The target is protein XpaC from Bacillus subtilis: MQRFFHFLVWSLTSSATFVFIGILSFFGLNQSIFLSIVYGLASGAAVYIAGIWNARRLFLKKHELTGREYAYIKKNLEEARQKMVRLRKALFQAKSIQMFKQNAEMLRIVRRIYLLTKKEPKRFYQAERFFYQTLDSVVELTEKYAFLSSHPKKSKELSMSLSETRITLTELTKRLEEDLTQAMGDEIDELQFELDAAKHSLKK

The starting design is a 79-residue minibinder: SREAFLAVLRQFERDYAAVVRDYIEMLRGIVEDFVAEGGPVSPRRIRRFERRLARAKRIFEKSAILRFLKFERDVLAVQ

A model of the two together, with the target as the first chain:
């Protein structure tokens, strides 16, 4: 109880500090930016409070906790599957010889992370960055590249943007390799966590 | 037991603090990038900034929900 309250205060204090920094750096800037920062912090606080309330409610209703956890993970897996279909379509549309090897690599890594997590849903905790961030970036950037690369008139600005996009996709492919390693390397991370916990209890 | 329940609470506290810390780091980076860009504050620049904030909020929400679901599981396991 006391630690949960302390945790709550920590979260609110951190949010308040960010608001101050945002206001100070925004001084002399547009009011619209200030409102955007305020809405971001307010929505974050609202989600935090709603989450605390839901945790108390579910503590009183303790019958479907594991099922709900797996249902949430399965929902994220289905969303990822649909994004993988989008990615495959975008890569098919872009049909670039220069990017063919990289495109095959991206699809292979994306599918492997997905299948590892589908087979063992507990791996979702090690692959969160992939499901929440990396996959979205790869899909959106690839779709933009495919759309712009099909444009018949290639201005100098468009050609430079396409080249920059190719470089960024190479960086994201490296990020995907890291995400795959993270999803596969949970045994090493788990061992290190247990070692740190043991060292902590030995400090007494 | 009471001790096991308190251990679960402490673990949740650590998990949620990490989620909040990651969110603050994302917001700090977004604000820093916006300030560092310089130049005029155009509607396009504002819309891009707002989209980055919305994405960060969504990531935070998904991460937080997952930690609460794990907390629910851990509480039931010790009862």
């Amino acid at each position: 109880m006391q630690r949960f309250f302390h945790f709550l205060v920590w979260s609110l204090t951190s949010s308040a500090t960010f608001v101050f920094i945002g206001i100070l750096s925004f001084f002399g800037l547009n009011q619209s930016i200030f409102l955007s920062i305020v809405y971001g912090l307010a929505s974050g606080a609202a989600v935090y409070i709603a989450g605390i309330w839901n945790a108390r409610r579910l503590f009183l209703k303790k019958h479907e906790l594991t099922g709900r956890e797996y249902a949430y993970i399965k929902k994220n897996l289905e969303e990822a599957r649909q994004k993988m279909v989008r990615l495959r379509k975008a890569l098919f549309q872009a049909k670039s010889i220069q990017m063919f090897k990289q495109n095959a690599e991206m699809l292979r890594i994306v599918r492997r992370i997905y299948l590892l997590t589908k087979k063992e849903p507990k791996r979702f905790y090690q692959a969160e960055r992939f499901f929440y961030q990396t996959l979205d970036s790869v899909v959106e950037l690839t779709e933009k590249y495919a759309f712009l690369s099909s444009h018949p008139k290639k201005s100098k600005e468009l050609s430079m943007s396409l080249s920059e996009t190719r470089i960024t996709l190479t960086e994201l492919t490296k990020r995907l390799e890291e995400d795959l390693t993270q999803a596969m390397g949970d045994e090493i991370d788990e061992l290190q966590f247990e070692l740190d916990a043991a060292k902590h209890s030995l400090k007494k | 037991s009471r001790e096991a329940f308190l251990a679960v609470l402490r673990q949740f506290e650590r998990d949620y603090a990490a989620v909040v810390r990651d969110y603050i780091e994302m917001l700090r980076g977004i604000v820093e990038d916006f300030v560092a860009e310089g130049g005029p504050v155009s509607p396009r620049r504002i819309r891009r900034f707002e989209r980055r904030l919305a994405r960060a909020k969504r990531i935070f929400e998904k991460s937080a929900i997952l930690r609460f679901l794990k907390f629910e599981r851990d509480v039931l396991a010790v009862q």

The site on XpaC is mostly helical and draws on two stretches, E64 to E79 and F124 to E140. It mixes aromatic rings (Y72, F124, Y125, Y132) with charged side chains (R68, E69, E79, E128, E140). The binder lays its second helix across this surface, and in the starting model it also touches a largely hydrophobic stretch of the target between I33 and A55. Every structure and binding effect here is a computational prediction, not a measurement.

## Mutant 1: I24T + L76E

Binder I24, in the first helix, has no steady contact with the target. Binder L76, near the end of the second, rests against target L65. With I24T + L76E, the binder's predicted hold loosens, so the starting design stays.

E76 still meets target L65, T24 makes no lasting contact, and a shift in pose brings binder L66 against target I73. These contacts don't explain the loss, and neither mutation can be singled out.

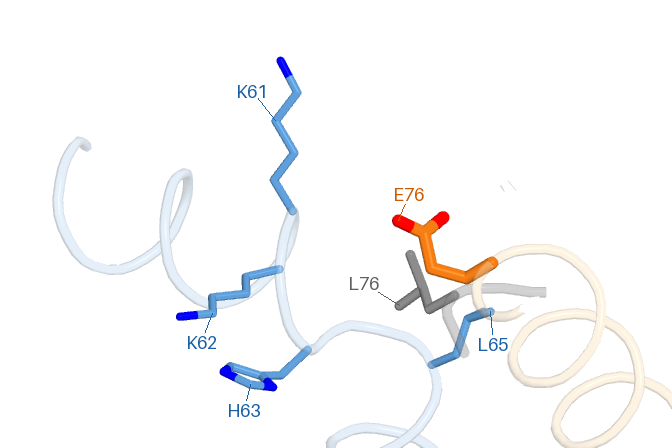
L76E near target K61, K62, H63 and L65, with the old side chain gray, the new one orange and target residues blue. Only one of the repeated predictions is pictured each time, with dashes for its possible hydrogen bonds; the text goes by what most predictions agree on, which may be fewer bonds.

## Mutant 2: L69R + R73N

In the binder's second helix, L69 lies against target R68, E69 and Y72, while R73 forms a salt bridge with target E69. Modelling L69R + R73N suggests far poorer binding, and the pair is dropped.

The binder can no longer be placed reliably. Putting a positive charge beside target R68 while removing a salt bridge is a plausible cause.

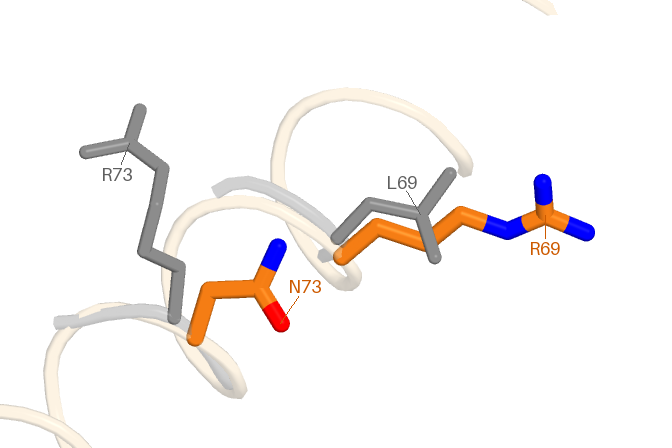
L69R and R73N, with the old binder overlaid on the new pose and no target residue close enough to draw.

## Mutant 3: E13I + L76E

Binder E13, in the first helix, has no regular partner, and binder L76 touches target L65. With E13I + L76E applied, predicted binding is about the same, and neither is kept.

In a shifted pose, E76 touches target K62 and L65. Binder I13 and F12 reach target Y48, and other first-helix contacts appear, but binder I59 leaves target Y132. The gains and losses may cancel.

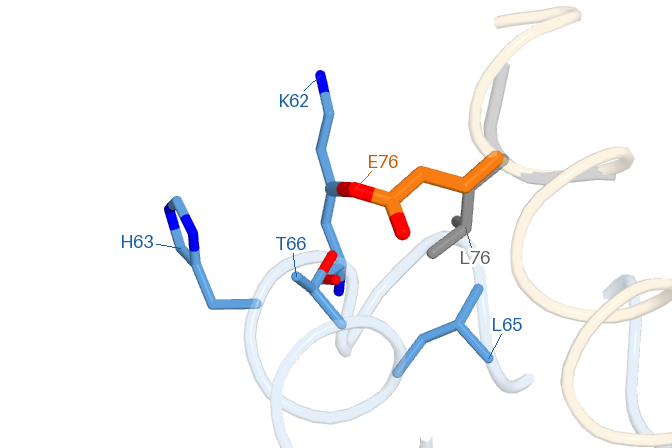
L76E near target K62, H63, L65 and T66, with the old binder overlaid on the new pose.

## Mutant 4: E13W + F68T + L69E

Binder E13 makes no steady contact, F68 leans on target A55, and L69 sits against target R68, E69 and Y72. Following these mutations, the modelled complex shows severely impaired binding, and they are discarded.

No trustworthy pose emerges. A glutamate at binder position 69 could repel target E69 and give up hydrophobic packing, though the other mutations may contribute.

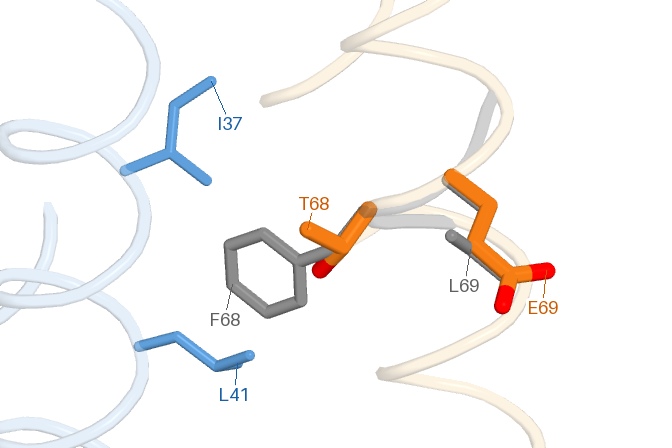
L69E and F68T with target I37 and L41, the old binder overlaid on the new pose.

## Mutant 5: F12V + V31Y

Binder F12 and V31 belong to the first helix, and neither consistently touches the target. With F12V + V31Y, the predicted hold tightens, making this the best design so far.

The pose shifts, yet neither new residue gains a steady contact. The effect may be indirect, perhaps through how the binder's helices sit together.

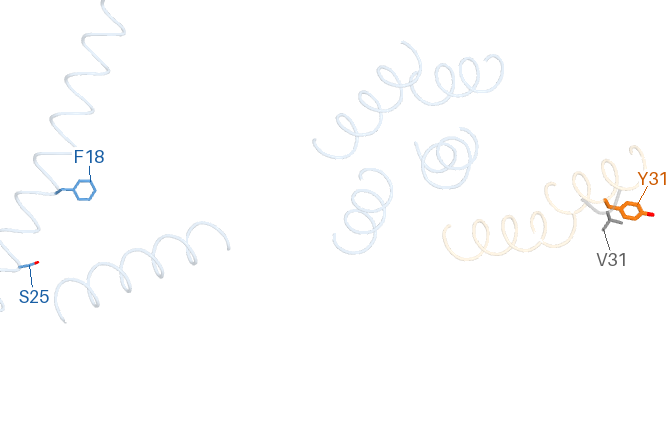
V31Y with target F18 and S25.

## Mutant 6: S63Y + I65K + L76E

Along the binder's second helix, S63 only grazes target E128 and Y132, I65 rests on target Y72, and L76 now just brushes target T66. Modelling the three mutations suggests slightly better binding, and all are carried forward.

Y63 lies against target E128 and Y132 and hydrogen-bonds to target Q133 and the backbone of R129. A tyrosine can offer both a broad ring and a hydroxyl that reaches beyond serine's. K65 keeps the contact with target Y72 but sits near the like charge of target R68, and E76 stays marginal. The pose shifts and binder I59 loses target Y132, so costs may offset part of the gain.

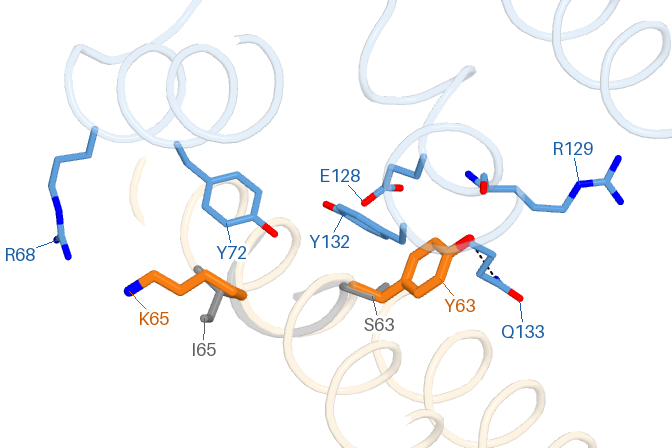
S63Y and I65K among target R68, Y72, E128, R129, Y132 and Q133.

## Mutant 7: Y63S

This mutation returns only binder Y63, which contacts target E128, R129, Y132 and Q133, to serine. With Y63S applied, binding is predicted to be reduced, so the tyrosine stays.

Serine hydrogen-bonds to target E128 in a shifted pose, but the ring's packing and the other hydrogen bonds are gone. New first-helix contacts with target F34, L35 and Y39 apparently don't compensate. This points to tyrosine as a useful part of the previous mutant.

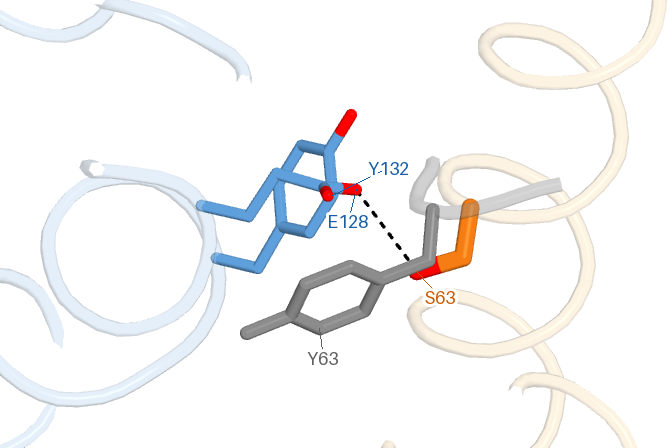
Y63S beside target E128 and Y132, with the old binder overlaid on the new pose.

## Mutant 8: L69Y

Binder L69 nestles against target R68, E69 and Y72. Following L69Y, the complex shows essentially unchanged predicted binding, and leucine is retained.

Tyrosine touches the same residues. The spot seems to accept either an aliphatic or an aromatic uncharged side chain, with no reward for extra size.

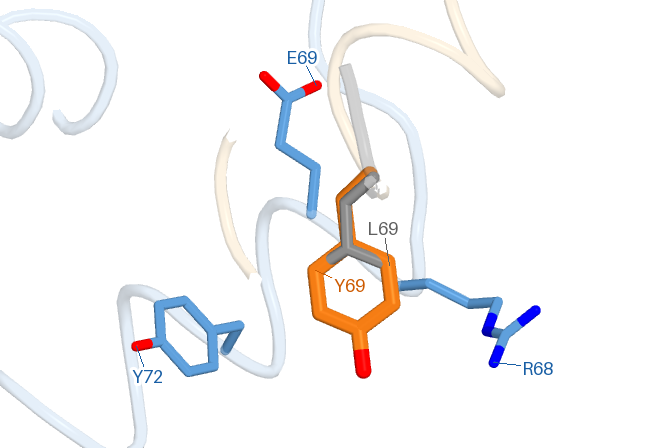
L69Y against target R68, E69 and Y72.

## Mutant 9: R55K

Binder R55, in the second helix, forms a salt bridge with target E140 and hydrogen-bonds to target S137 and the backbone of Q133. With R55K, the computed hold is about the same, and arginine remains.

Lysine keeps the salt bridge and loses the hydrogen bonds. Positive charge may be enough here, although the pose also moves: binder F5 gains target V47, A50 and G51, while binder K70 leaves target Y125.

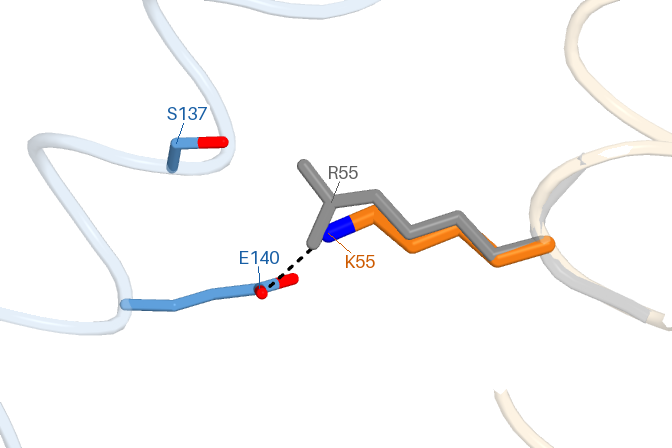
R55K near target S137 and E140, with the old binder overlaid on the new pose.

## Mutant 10: I24T

Binder I24, still without a steady target contact, now changes on its own. Modelling I24T suggests slightly better binding, and this becomes the best design so far.

Threonine makes no steady contact either, so the small gain is unexplained. The same mutation was part of a loss in mutant 1, a reminder that a pair's result need not hold for one member in another background.

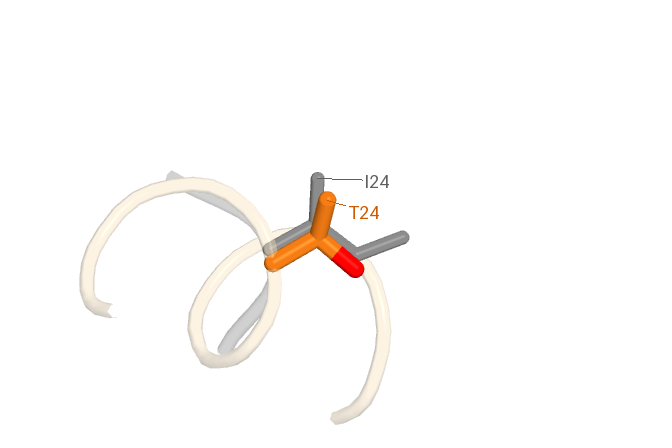
I24T, with no target residue close enough to draw.

## Mutant 11: Y63E + L69E + K70W

Binder Y63 engages target E128, R129, Y132 and Q133, L69 meets target R68, E69 and Y72, and K70 lies along target Y125. With all three mutations applied, expected binding is greatly reduced, and the mutant is set aside.

The pose is too uncertain to read. The new glutamates would face target E128 and E69, so packing may have been traded for repulsion. The tryptophan's share is unknown.

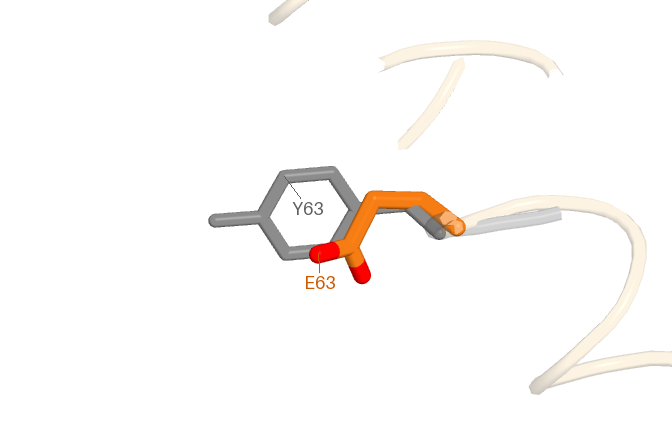
Y63E, with the old binder overlaid on the new pose and no target residue near enough to show.

## Mutant 12: K62R

Binder K62, in the second helix, forms a salt bridge with target E79, hydrogen-bonds with target Y72 and N76, and rests on target Y132. Following K62R, the modelled complex binds about as well as before, so lysine stays.

Arginine preserves these interactions and adds a backbone hydrogen bond with target Y132, but it also approaches the positive target K83. Either long, basic side chain appears to serve.

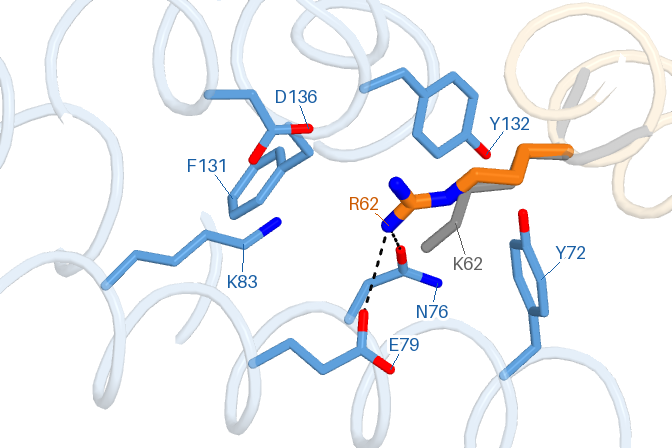
K62R among target Y72, N76, E79, K83 and Y132.

## Mutant 13: R73N

Binder R73 touches target T66, forms a salt bridge with target E69 and hydrogen-bonds to the backbone of target E64. With R73N, the predicted hold loosens, and arginine is kept.

Asparagine touches and hydrogen-bonds to target T66 but loses the other partners, probably because it is short and neutral. Hydrogen bonds from binder R55 to target S137 and from binder K62 to target N76 also disappear.

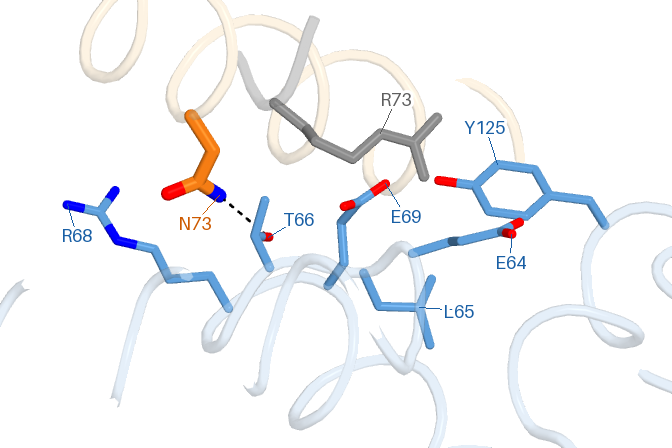
R73N near target E64, L65, T66, R68, E69 and Y125.

## Mutant 14: E72Q

Binder E72, in the second helix, makes a salt bridge with target R68. Modelling E72Q suggests poorer binding, so the glutamate remains.

The pose shifts, and Q72 instead touches target A55, L58 and L65 and hydrogen-bonds to the backbone of target N54. Glutamine has nearly the shape of glutamate, which makes the missing charge the likely cause.

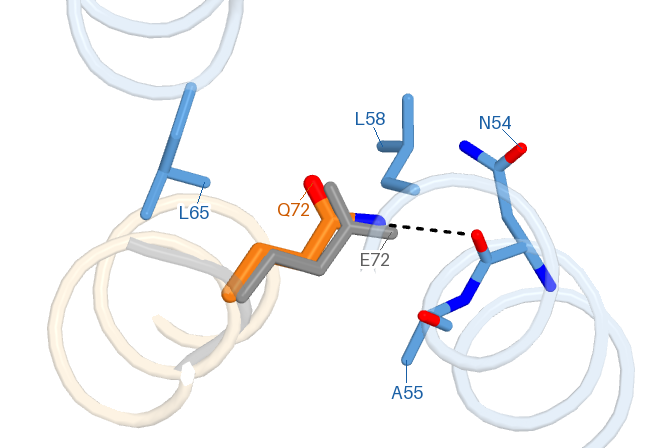
E72Q with target N54, A55, L58 and L65, the old binder overlaid on the new pose.

## Mutant 15: L66W

Binder L66 sits in the middle of the interface, among target Y72, F124, Y125 and E128. With L66W applied, predicted binding falls sharply, and the mutation is rejected.

No dependable pose is found. The aromatic surroundings might seem to welcome tryptophan, but a space that fits leucine is probably too tight for its double ring.

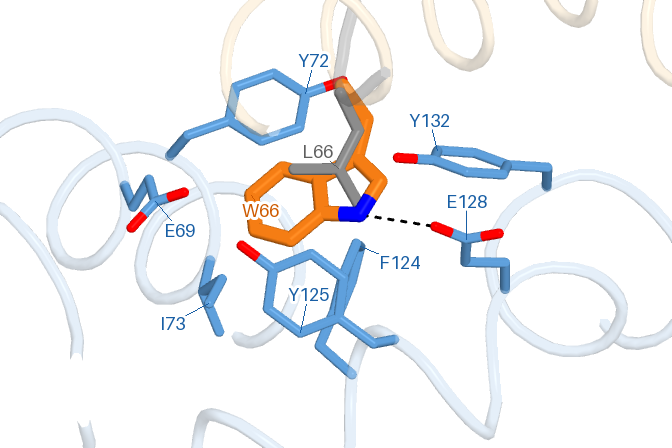
L66W with target Y72, F124, Y125 and E128, the old binder overlaid on the new pose.

## Mutant 16: Y63S with T24 in place

Binder Y63 still contacts target E128, R129, Y132 and Q133, and serine is now tried in the design carrying T24. Following Y63S, the complex shows impaired predicted binding, so tyrosine stays again.

Serine only skims target E128 and Y132. Binder I59 regains target Y132, but hydrogen bonds to target S137 and N76 are lost elsewhere. A loss in both backgrounds strengthens the case for tyrosine's bulk and reach.

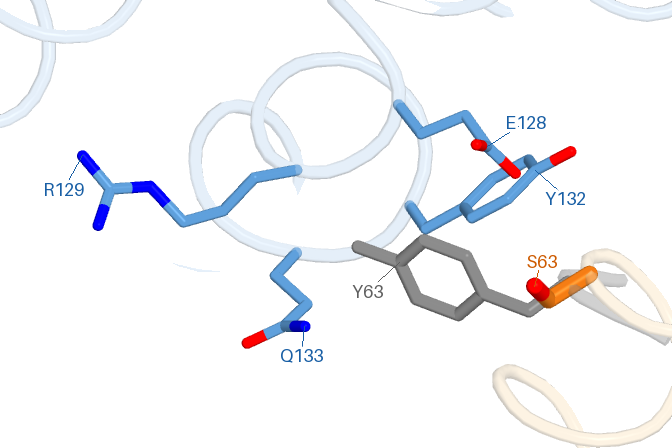
Y63S beside target E128, R129, Y132 and Q133.

## Mutant 17: K62Q + K70A

Binder K62 pairs with target E79 and also contacts target Y72, N76 and Y132, while binder K70 rests on target Y125. With K62Q + K70A, the predicted hold loosens drastically, and neither is adopted.

The model gives no reliable placement. Glutamine cannot form the salt bridge, alanine has little reach, and together they remove two positive charges facing an acid-rich surface. Any of these could matter.

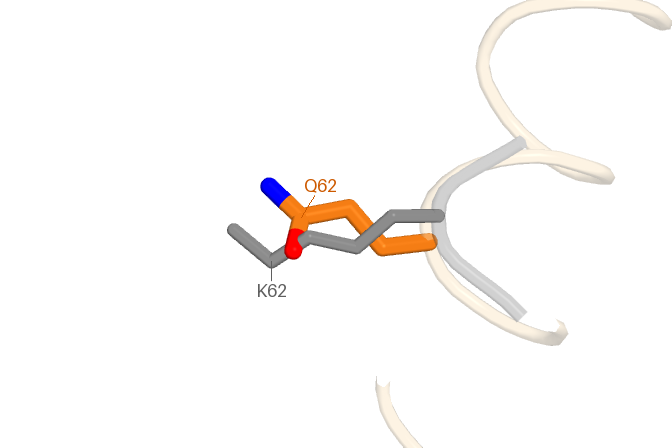
K62Q, with the old binder overlaid on the new pose and no target residue close enough to draw.

## What XpaC wants from a binder

The best design overall is mutant 10, which carries F12V + I24T + V31Y + S63Y + I65K + L76E: SREAFLAVLRQVERDYAAVVRDYTEMLRGIYEDFVAEGGPVSPRRIRRFERRLARAKRIFEKYAKLRFLKFERDVEAVQ

It is predicted to bind far better than the starting design, with a confidently modelled interface.

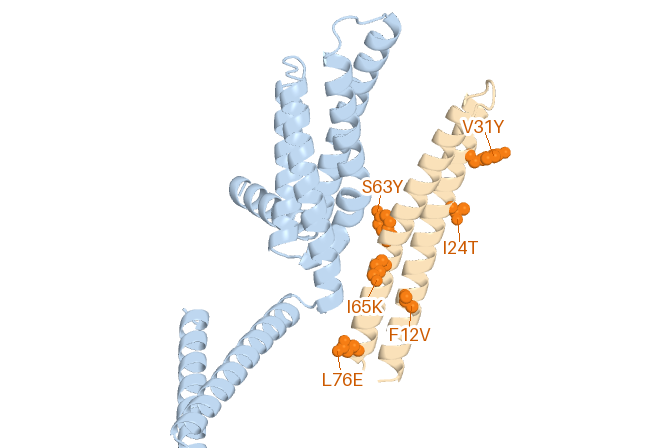
The final complex, with the target pale blue, the binder pale orange and the mutated side chains as orange spheres.

The predictions favor an interface carried by the binder's second helix, with uncharged side chains at its center. That means leucine at 66 among the target's aromatic rings, leucine or tyrosine at 69, and tyrosine at 63, where it can both pack and hydrogen-bond.

Around that center, they favor complementary charges: lysine or arginine at binder 62 for target E79, arginine at 73 for target E69, and glutamate at 72 for target R68. Either basic residue serves at 55. Binder R67 pairs with target E128 and binder K70 rests on target Y125, though neither was tested alone. The first-helix mutations F12V + V31Y and, slightly, I24T also help predicted binding without steady contacts of their own.

The predictions argue against enlarging binder L66 to tryptophan, shrinking Y63 to serine, or neutralizing E72 or R73. A charge at binder 69 and the joint loss of K62 and K70 also look worth avoiding, although that evidence comes only from combined mutations.